# Side-chain swaps in a nanobody against YgiN

The target was the quinol monooxygenase YgiN from Cytophagales: MKTVKVTYKVSSNFAVQNMDNIKAFIEDIKKMNDPAIRYVSYLGSDKQTFTHIASFENDEAQKRFLSLPSFKSFQVKRDESGLEIGQDIDELSLVAATYKLFD

The starting nanobody, numbered sequentially like the target, was: EVQLVESGGGLVEAGGSLRLSCVASGLKSNPYAMAWFRQVPGQEREFVSHIRVNGGKTYYADSVKGRFTISRDNAKNAMYLQMNELKPDDTAVYYCAAILGYVGDYIYADAVNFWGQGTQVTVSS

Co-folded model of the target and the binder:
Amino acid sequence: MKTVKVTYKVSSNFAVQNMDNIKAFIEDIKKMNDPAIRYVSYLGSDKQTFTHIASFENDEAQKRFLSLPSFKSFQVKRDESGLEIGQDIDELSLVAATYKLFD
Amino acid sequence: EVQLVESGGGLVEAGGSLRLSCVASGLKSNPYAMAWFRQVPGQEREFVSHIRVNGGKTYYADSVKGRFTISRDNAKNAMYLQMNELKPDDTAVYYCAAILGYVGDYIYADAVNFWGQGTQVTVSS
Repeated sequence: MKTVKVTYKVSSNFAVQNMDNIKAFIEDIKKMNDPAIRYVSYLGSDKQTFTHIASFENDEAQKRFLSLPSFKSFQVKRDESGLEIGQDIDELSLVAATYKLFD
Repeated sequence: EVQLVESGGGLVEAGGSLRLSCVASGLKSNPYAMAWFRQVPGQEREFVSHIRVNGGKTYYADSVKGRFTISRDNAKNAMYLQMNELKPDDTAVYYCAAILGYVGDYIYADAVNFWGQGTQVTVSS
């Protein structure tokens, strides 16, 4: 199992587009119906900072996710917008949860 | 427009050395990682090495570990691959790659956002 937290800040005029791009690739993850992928995205109170937390049960699940065209499109559009604060990426270890992450 | 331009390929005898270069232009943000892949005709692109832009941490495929060294010059927005002790099995087209998001130690080609045009390396016996 691998868990990654990604935080970045977009310009205020790109925030709405960034949310739409996120919704698009999240919808494609849902269509995969892959129980080995968990993905969530949050918008901070400043309305510009995004935090993504993704967990993959194994390397094959991560590979399937990384190949999604909508995710790759999101990545390109996010970076072309000119990030106010670049990506901060942290690999996380699960300490505890009130629910099972993977069965 | 993002462009990755490789150079430094050529013909070399087994045991020899080559240094590949890749210059990136048009990137509006630093990528997470830059990488080298290689491809033999009829086969899929094979991961060779990558370097993380922040911190400079490096990773190598087992087949090249100890022989190849990846490095980056932030000021020139350039990446290099020093290839020593070259073997005929290293003959391939070598591609520069840019990856915009998180990847592990081994990079699948599917995760690559931008590719260069490739440079031929030929190692004669």

All structures and binding effects described here were inferred by computation, not observed in experiments.

1. Predicted engagement of the target by the Lys28→His, Leu100→Phe, Tyr102→Glu variant waned. In the binder's CDR3, Tyr102 had rested against target Lys2, Val4, Ile89 and Glu91, hydrogen-bonding to the last. Glutamate traded these partners for others, including a salt bridge with Arg78. Phe100 preserved leucine's contacts and His28, in CDR1, added target Asp79, so losing the tyrosine seemed the likeliest cost.

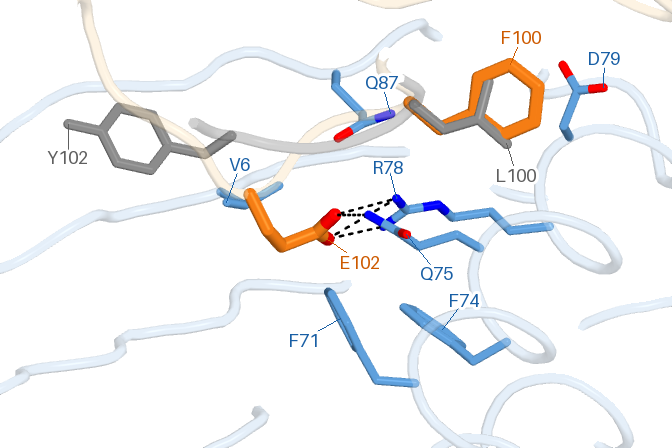
Tyr102→Glu and Leu100→Phe near target Gln75, Arg78 and Asp79, with old side chains gray, new ones orange and target residues blue. Throughout, dashed lines are the polar contacts of just the one model drawn; the text counts only contacts that most of the models share.

2. With Leu100→Gln, Asn113→Met and Phe114→Arg, the predicted affinity fell sharply, and the binder could not be placed reliably. Leu100 and Phe114 had both lain against target Val76, while Asn113 had hydrogen-bonded to Gln75. Making the greasy residues polar and the polar one greasy may have mismatched this helix.

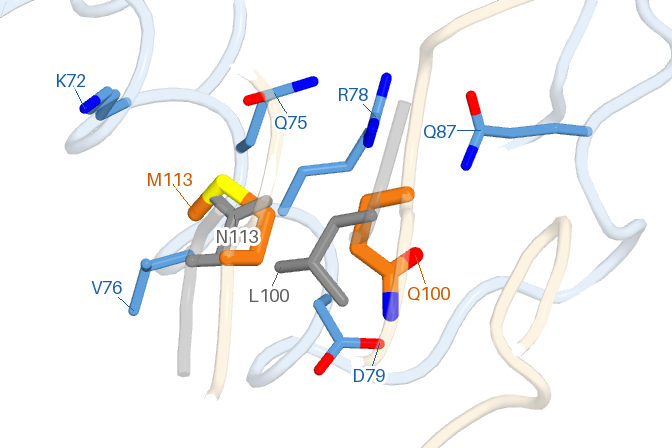
Leu100→Gln and Asn113→Met with target Gln75, Val76 and Asp79.

3. With Gly55→Asp, Ile99→Val and Asp110→Glu in place, modelled binding was stronger than for the starting nanobody. Binder positions 55 and 99 had no lasting target contact before or after. Residue 110 kept its backbone hydrogen bond to target Lys72, but its side chain moved from Ser67 to Lys63, where a longer acid plausibly suited the positive charge. The binder's Tyr108 also gained a hydrogen bond to target Asp59. This became the working design.

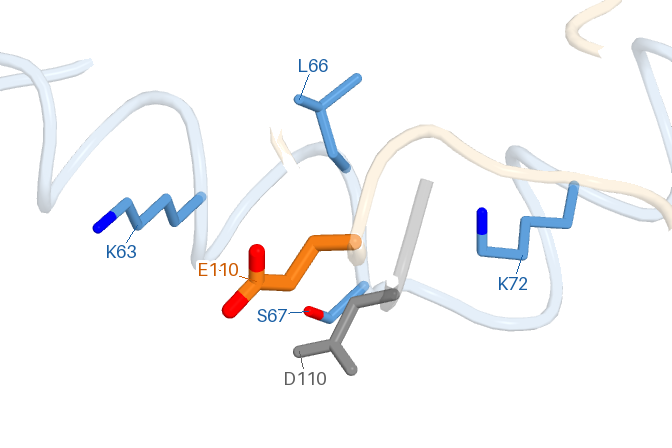
Asp110→Glu with target Lys63, Ser67 and Lys72.

4. Computed engagement by the Gly104→Asn, Tyr108→Phe variant intensified. Where glycine had held no stable contact, Asn104 hydrogen-bonded to target Gln62. Phe108 gave up the hydrogen bond to Asp59 but lay across Asp59, Gln62 and Lys63, and the binder's Tyr102 gained a hydrogen bond to target Lys2. Either swap may have helped, and both joined the earlier three in the working design.

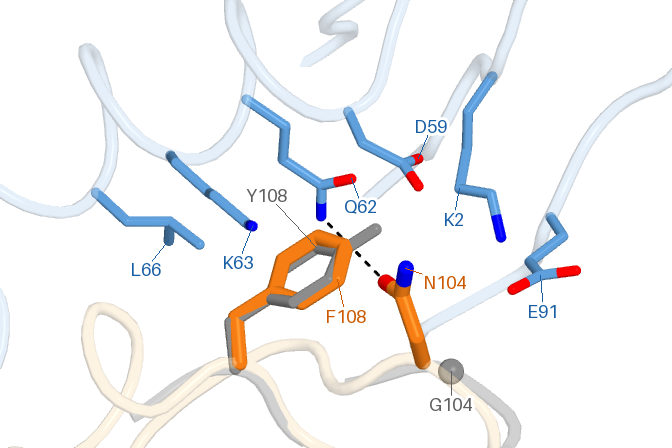
Tyr108→Phe and Gly104→Asn with target Asp59, Gln62 and Lys63.

5. With Tyr32→Phe, Leu100→Phe and Tyr106→Phe, the expected affinity dropped. Tyr32, in CDR1, had leaned on target Ile89, whereas phenylalanine only grazed Gln87. Phe100 exchanged Gln75 for Asp79, and position 106 stayed out of contact. The binder's Tyr102 also let go of target Lys2 and Val4, suggesting a less snug fit against the strands.

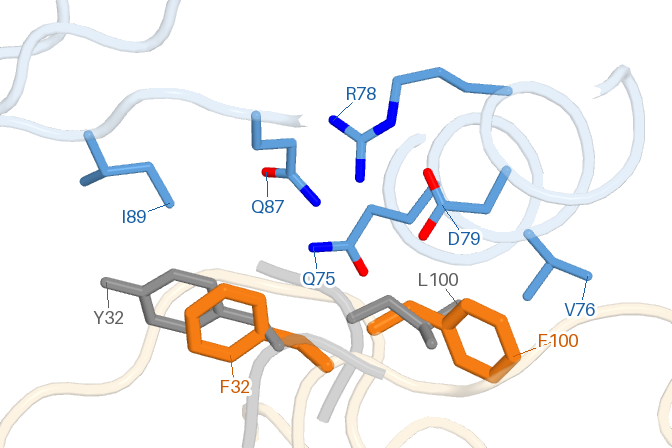
Leu100→Phe and Tyr32→Phe with target Gln75, Asp79, Gln87 and Ile89.

6. With Gly101→Ile, Tyr102→Met and Phe108→Arg in place, predicted binding was far weaker than for the working design. Ile101 pressed on target Ile89, which glycine had only brushed, but Met102 kept almost none of tyrosine's contacts. Arg108 formed a salt bridge with target Asp59 while bringing its positive charge near Lys63. That repulsion and the missing tyrosine ring probably outweighed the gains.

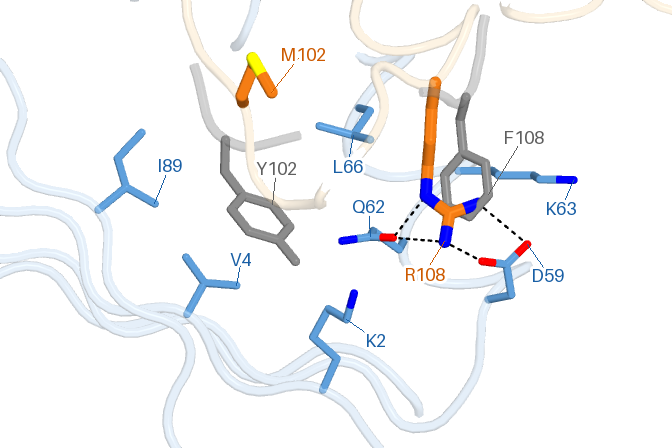
Phe108→Arg and Tyr102→Met with target Lys2, Asp59, Lys63 and Ile89.

7. Modelled engagement by the Ala111→Phe, Val112→Tyr variant waned markedly. Phe111 added target Lys63 to alanine's contact with Leu66, but Tyr112 lost valine's backbone hydrogen bond to Lys72. The backbone of binder Leu100 also released target Arg78. Since side chains do not make those bonds, the added bulk may have shifted CDR3 itself.

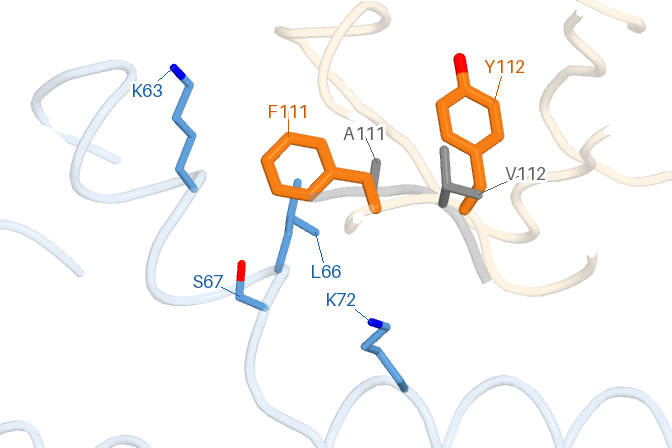
Ala111→Phe and Val112→Tyr with target Lys63, Leu66 and Lys72.

8. With Asn54→Trp, Glu110→Asp and Phe114→Ile, the computed affinity fell steeply. The shorter Asp110 retreated from target Lys63 to Ser67, and binder Phe108 came away from target Asp59 and Gln62. Positions 54 and 114 lost only faint contacts, with Gln87 and Val76 respectively. This hinted that the acid's reach mattered, without isolating it.

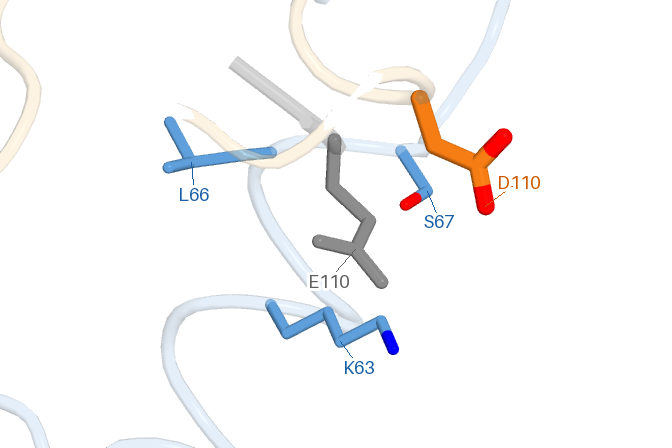
Glu110→Asp with target Lys63, Leu66 and Ser67.

9. With Tyr102→Asn, Asn113→Trp and Phe114→Tyr in place, binding was predicted to be much weaker than for the working design, and no dependable pose emerged. Asparagine was presumably too small to span target Lys2, Val4, Ile89 and Glu91, and tryptophan may have been too bulky where Asn113 had bonded to Gln75.

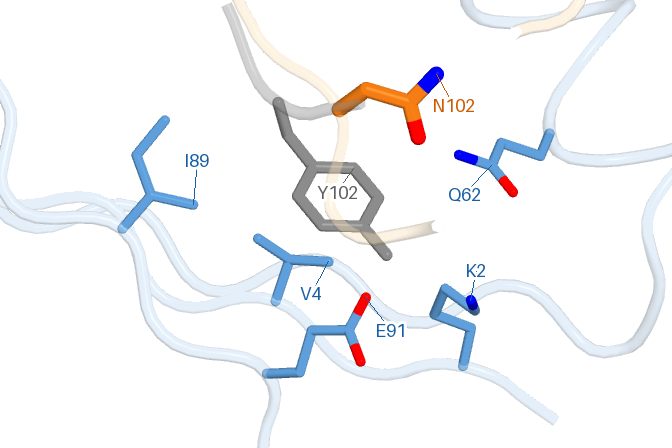
Tyr102→Asn, laid onto the earlier design's pose, with target Lys2, Val4, Ile89 and Glu91.

10. Predicted engagement by the Lys28→Asn, Leu100→Thr, Gly101→Asn variant declined greatly. Thr100 found a hydrogen bond to target Asp79 but surrendered leucine's contacts with Gln75 and Val76 and the backbone bond to Arg78. Asn28 merely skimmed target Glu80, where lysine had rested, and Asn101 made only glancing contacts. The new polar bond apparently could not replace the lost packing.

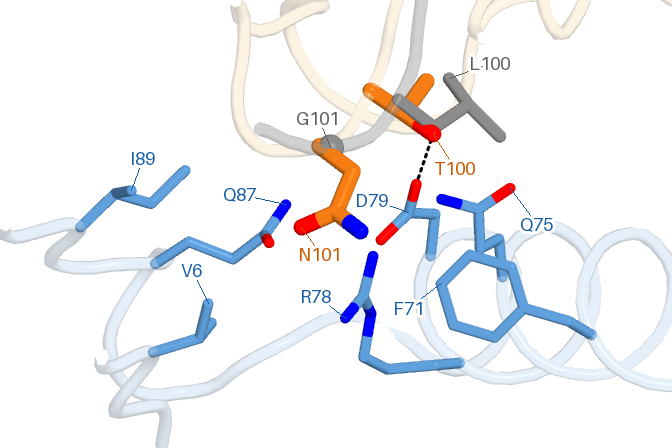
Leu100→Thr and Gly101→Asn with target Gln75, Arg78, Asp79 and Gln87.

11. With Ser29→Phe, Asn54→Lys and Tyr102→Pro, the modelled affinity fell. Phe29 lay against target Asp79 and Glu80 but lacked serine's hydrogen bond to the Asp79 backbone. Lys54, like asparagine, hardly reached Gln87. Pro102 met target Val4, Val6 and Ile89 but abandoned Lys2 and Glu91, suggesting that nonpolar contact supplied only part of what tyrosine had offered.

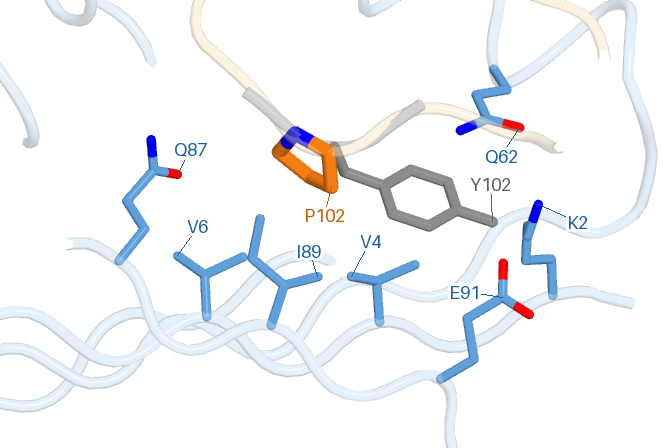
Tyr102→Pro with target Lys2, Val4, Val6, Ile89 and Glu91.

12. With Lys28→His, Phe108→Asp and Ala111→Met in place, computed binding was far weaker than for the working design. His28 and Met111 both broadened their contacts, and Asp108 formed a salt bridge with target Lys63. However, Asp108 left Asp59 and Gln62, and binder Glu110 lost Lys63. With opposite charges side by side, this target patch seemed to suit a neutral ring better than either an acid or a base.

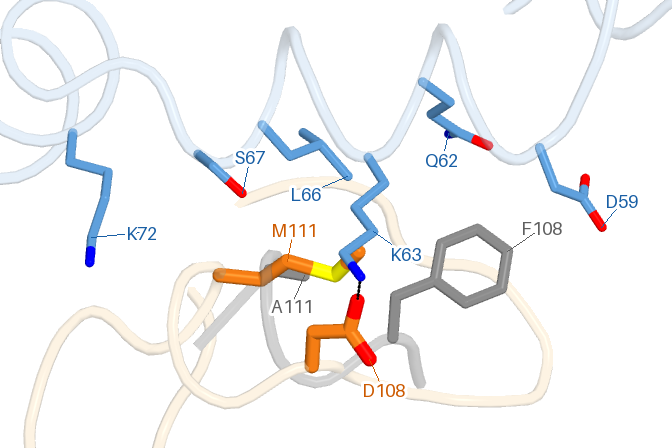
Phe108→Asp and Ala111→Met with target Asp59, Gln62, Lys63 and Leu66.

13. Expected engagement by the Ser29→Arg, Tyr32→Gly variant waned. Arg29 lay along target Asp79 and Leu83, forming no salt bridge and losing serine's hydrogen bond. Gly32 left Ile89 behind. Binder Leu100 and Tyr102 also lost their bonds to target Arg78 and Lys2, so CDR1 may have helped to brace CDR3.

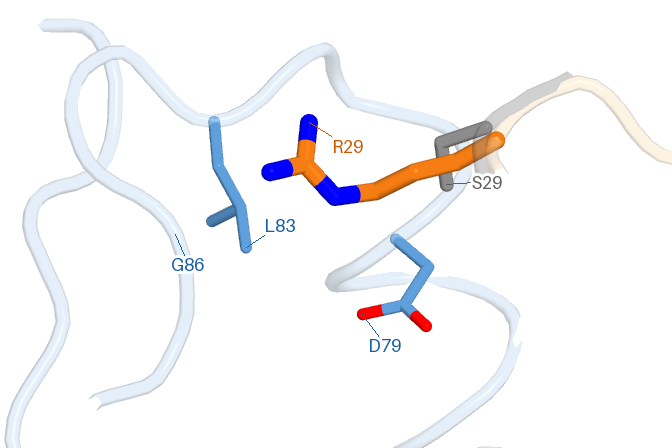
Ser29→Arg with target Asp79, Leu83 and Gly86.

14. With Asn104→Gly and Glu110→Asp, both returns to starting residues, the predicted affinity dropped sharply. Gly104 lost the hydrogen bond to target Gln62, Asp110 again moved from Lys63 to Ser67, and binder Phe108 slipped off Gln62. Because Asp55, Val99 and Phe108 remained, this showed that Asn104 and Glu110 mattered as a pair, though not how much each contributed.

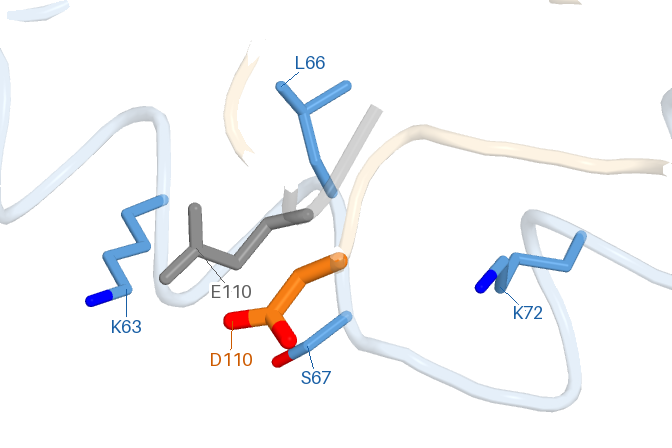
Glu110→Asp with target Lys63, Ser67 and Lys72.

15. With Ser29→Phe, Leu100→Tyr and Phe108→Leu in place, modelled binding was much weaker than for the working design. Phe29 again traded a hydrogen bond for packing. Tyr100 touched target Asp79 but lost Gln75, Val76 and the backbone bond to Arg78, while Leu108 kept only Lys63. Position 108 appeared to need a ring's breadth as well as hydrophobicity.

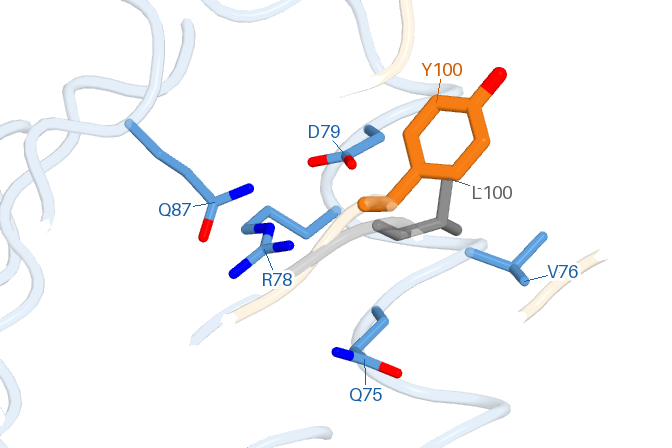
Leu100→Tyr with target Gln75, Val76, Arg78 and Asp79.

16. Computed engagement by the Tyr32→Asp, Leu100→Ile, Glu110→Lys variant fell away steeply, leaving its pose uncertain. In the working design's arrangement, Lys110 would have faced the like charges of target Lys63 and Lys72, and Asp32 the nonpolar Ile89. Isoleucine's different branching might also have fitted poorly against Val76.

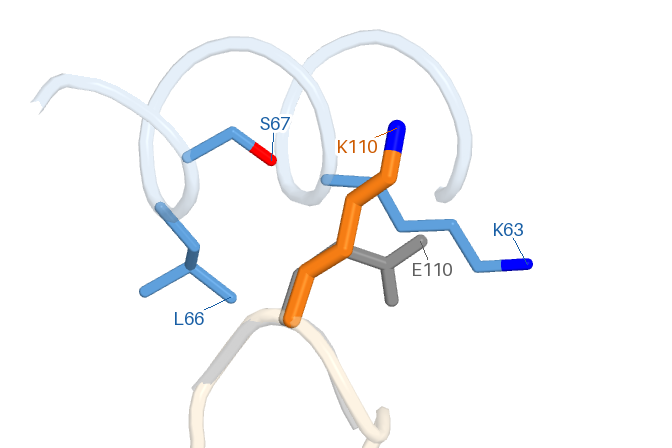
Glu110→Lys, laid onto the earlier design's pose, with target Lys63, Leu66 and Ser67.

17. With Tyr102→Leu, Ala111→Ile and Phe114→Asp, the expected affinity fell a long way. Leu102 still touched target Lys2, Val4 and Ile89 but, having no hydroxyl, could not hydrogen-bond to Lys2 or Glu91. Ile111 kept alanine's contact with Leu66, while Asp114 and the unchanged Leu100 both came off target Val76. Polar anchoring and nonpolar cover had probably suffered together.

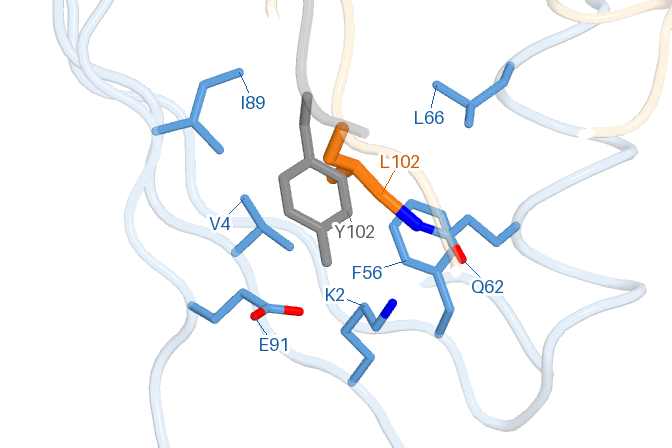
Tyr102→Leu with target Lys2, Val4, Ile89 and Glu91.

18. With Gly101→Ser, Asn104→Leu and Phe114→Arg in place, predicted binding was far weaker than for the working design. Ser101 gained a hydrogen bond to target Gln75, and Arg114 a salt bridge with Glu80. Leu104, however, lost the bond to Gln62, and binder Leu100 released target Arg78. These losses may have dominated, although the contacts alone did not explain so large a drop.

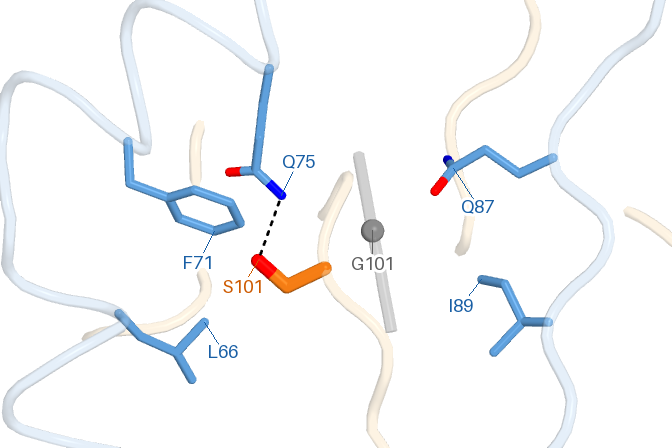
Gly101→Ser with target Phe71, Gln75, Gln87 and Ile89.

The best design overall was variant 4, carrying Gly55→Asp, Ile99→Val, Gly104→Asn, Tyr108→Phe and Asp110→Glu. It was predicted, with a confidently modelled interface, to bind far better than the starting nanobody.

Its sequence was: EVQLVESGGGLVEAGGSLRLSCVASGLKSNPYAMAWFRQVPGQEREFVSHIRVNDGKTYYADSVKGRFTISRDNAKNAMYLQMNELKPDDTAVYYCAAVLGYVNDYIFAEAVNFWGQGTQVTVSS

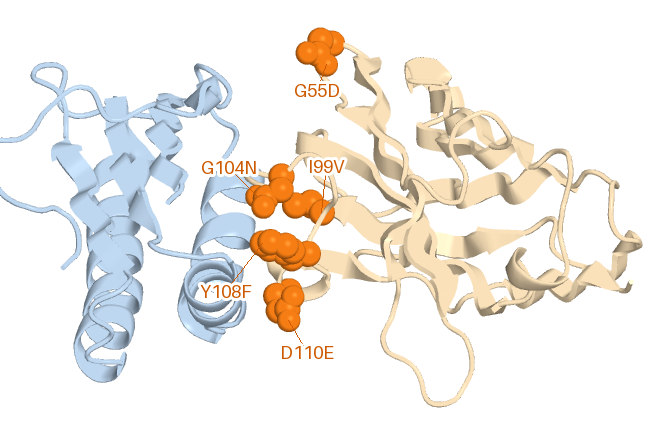
The whole final complex, with the target pale blue, the binder pale orange and side chains that differ from the start as orange spheres.

The predictions favored an interface carried mainly by CDR3, though swaps always came in groups and each preference remained an inference. Binder position 102 called for tyrosine, covering target Val4 and Ile89 while hydrogen-bonding to Lys2 and Glu91. Position 100 suited leucine against Gln75 and Val76, with its backbone bonded to Arg78 and Gln87. Along the target's Asp59 to Leu66 stretch, the preference was for an amide at 104, a neutral aromatic ring at 108, a long acid at 110 and a small residue at 111. Support came from the backbones of binder 110 and 112 at target Lys72, Asn113 at Gln75, and CDR1's Lys28, Ser29 and Tyr32 at Glu80, Asp79 and Ile89 respectively.

The predictions disfavored replacing Tyr102 or Leu100, charging position 108, shortening the acid or reversing its charge at 110, and enlarging 101 or 111 through 113. New salt bridges never rescued a variant that had given up established packing and hydrogen bonds.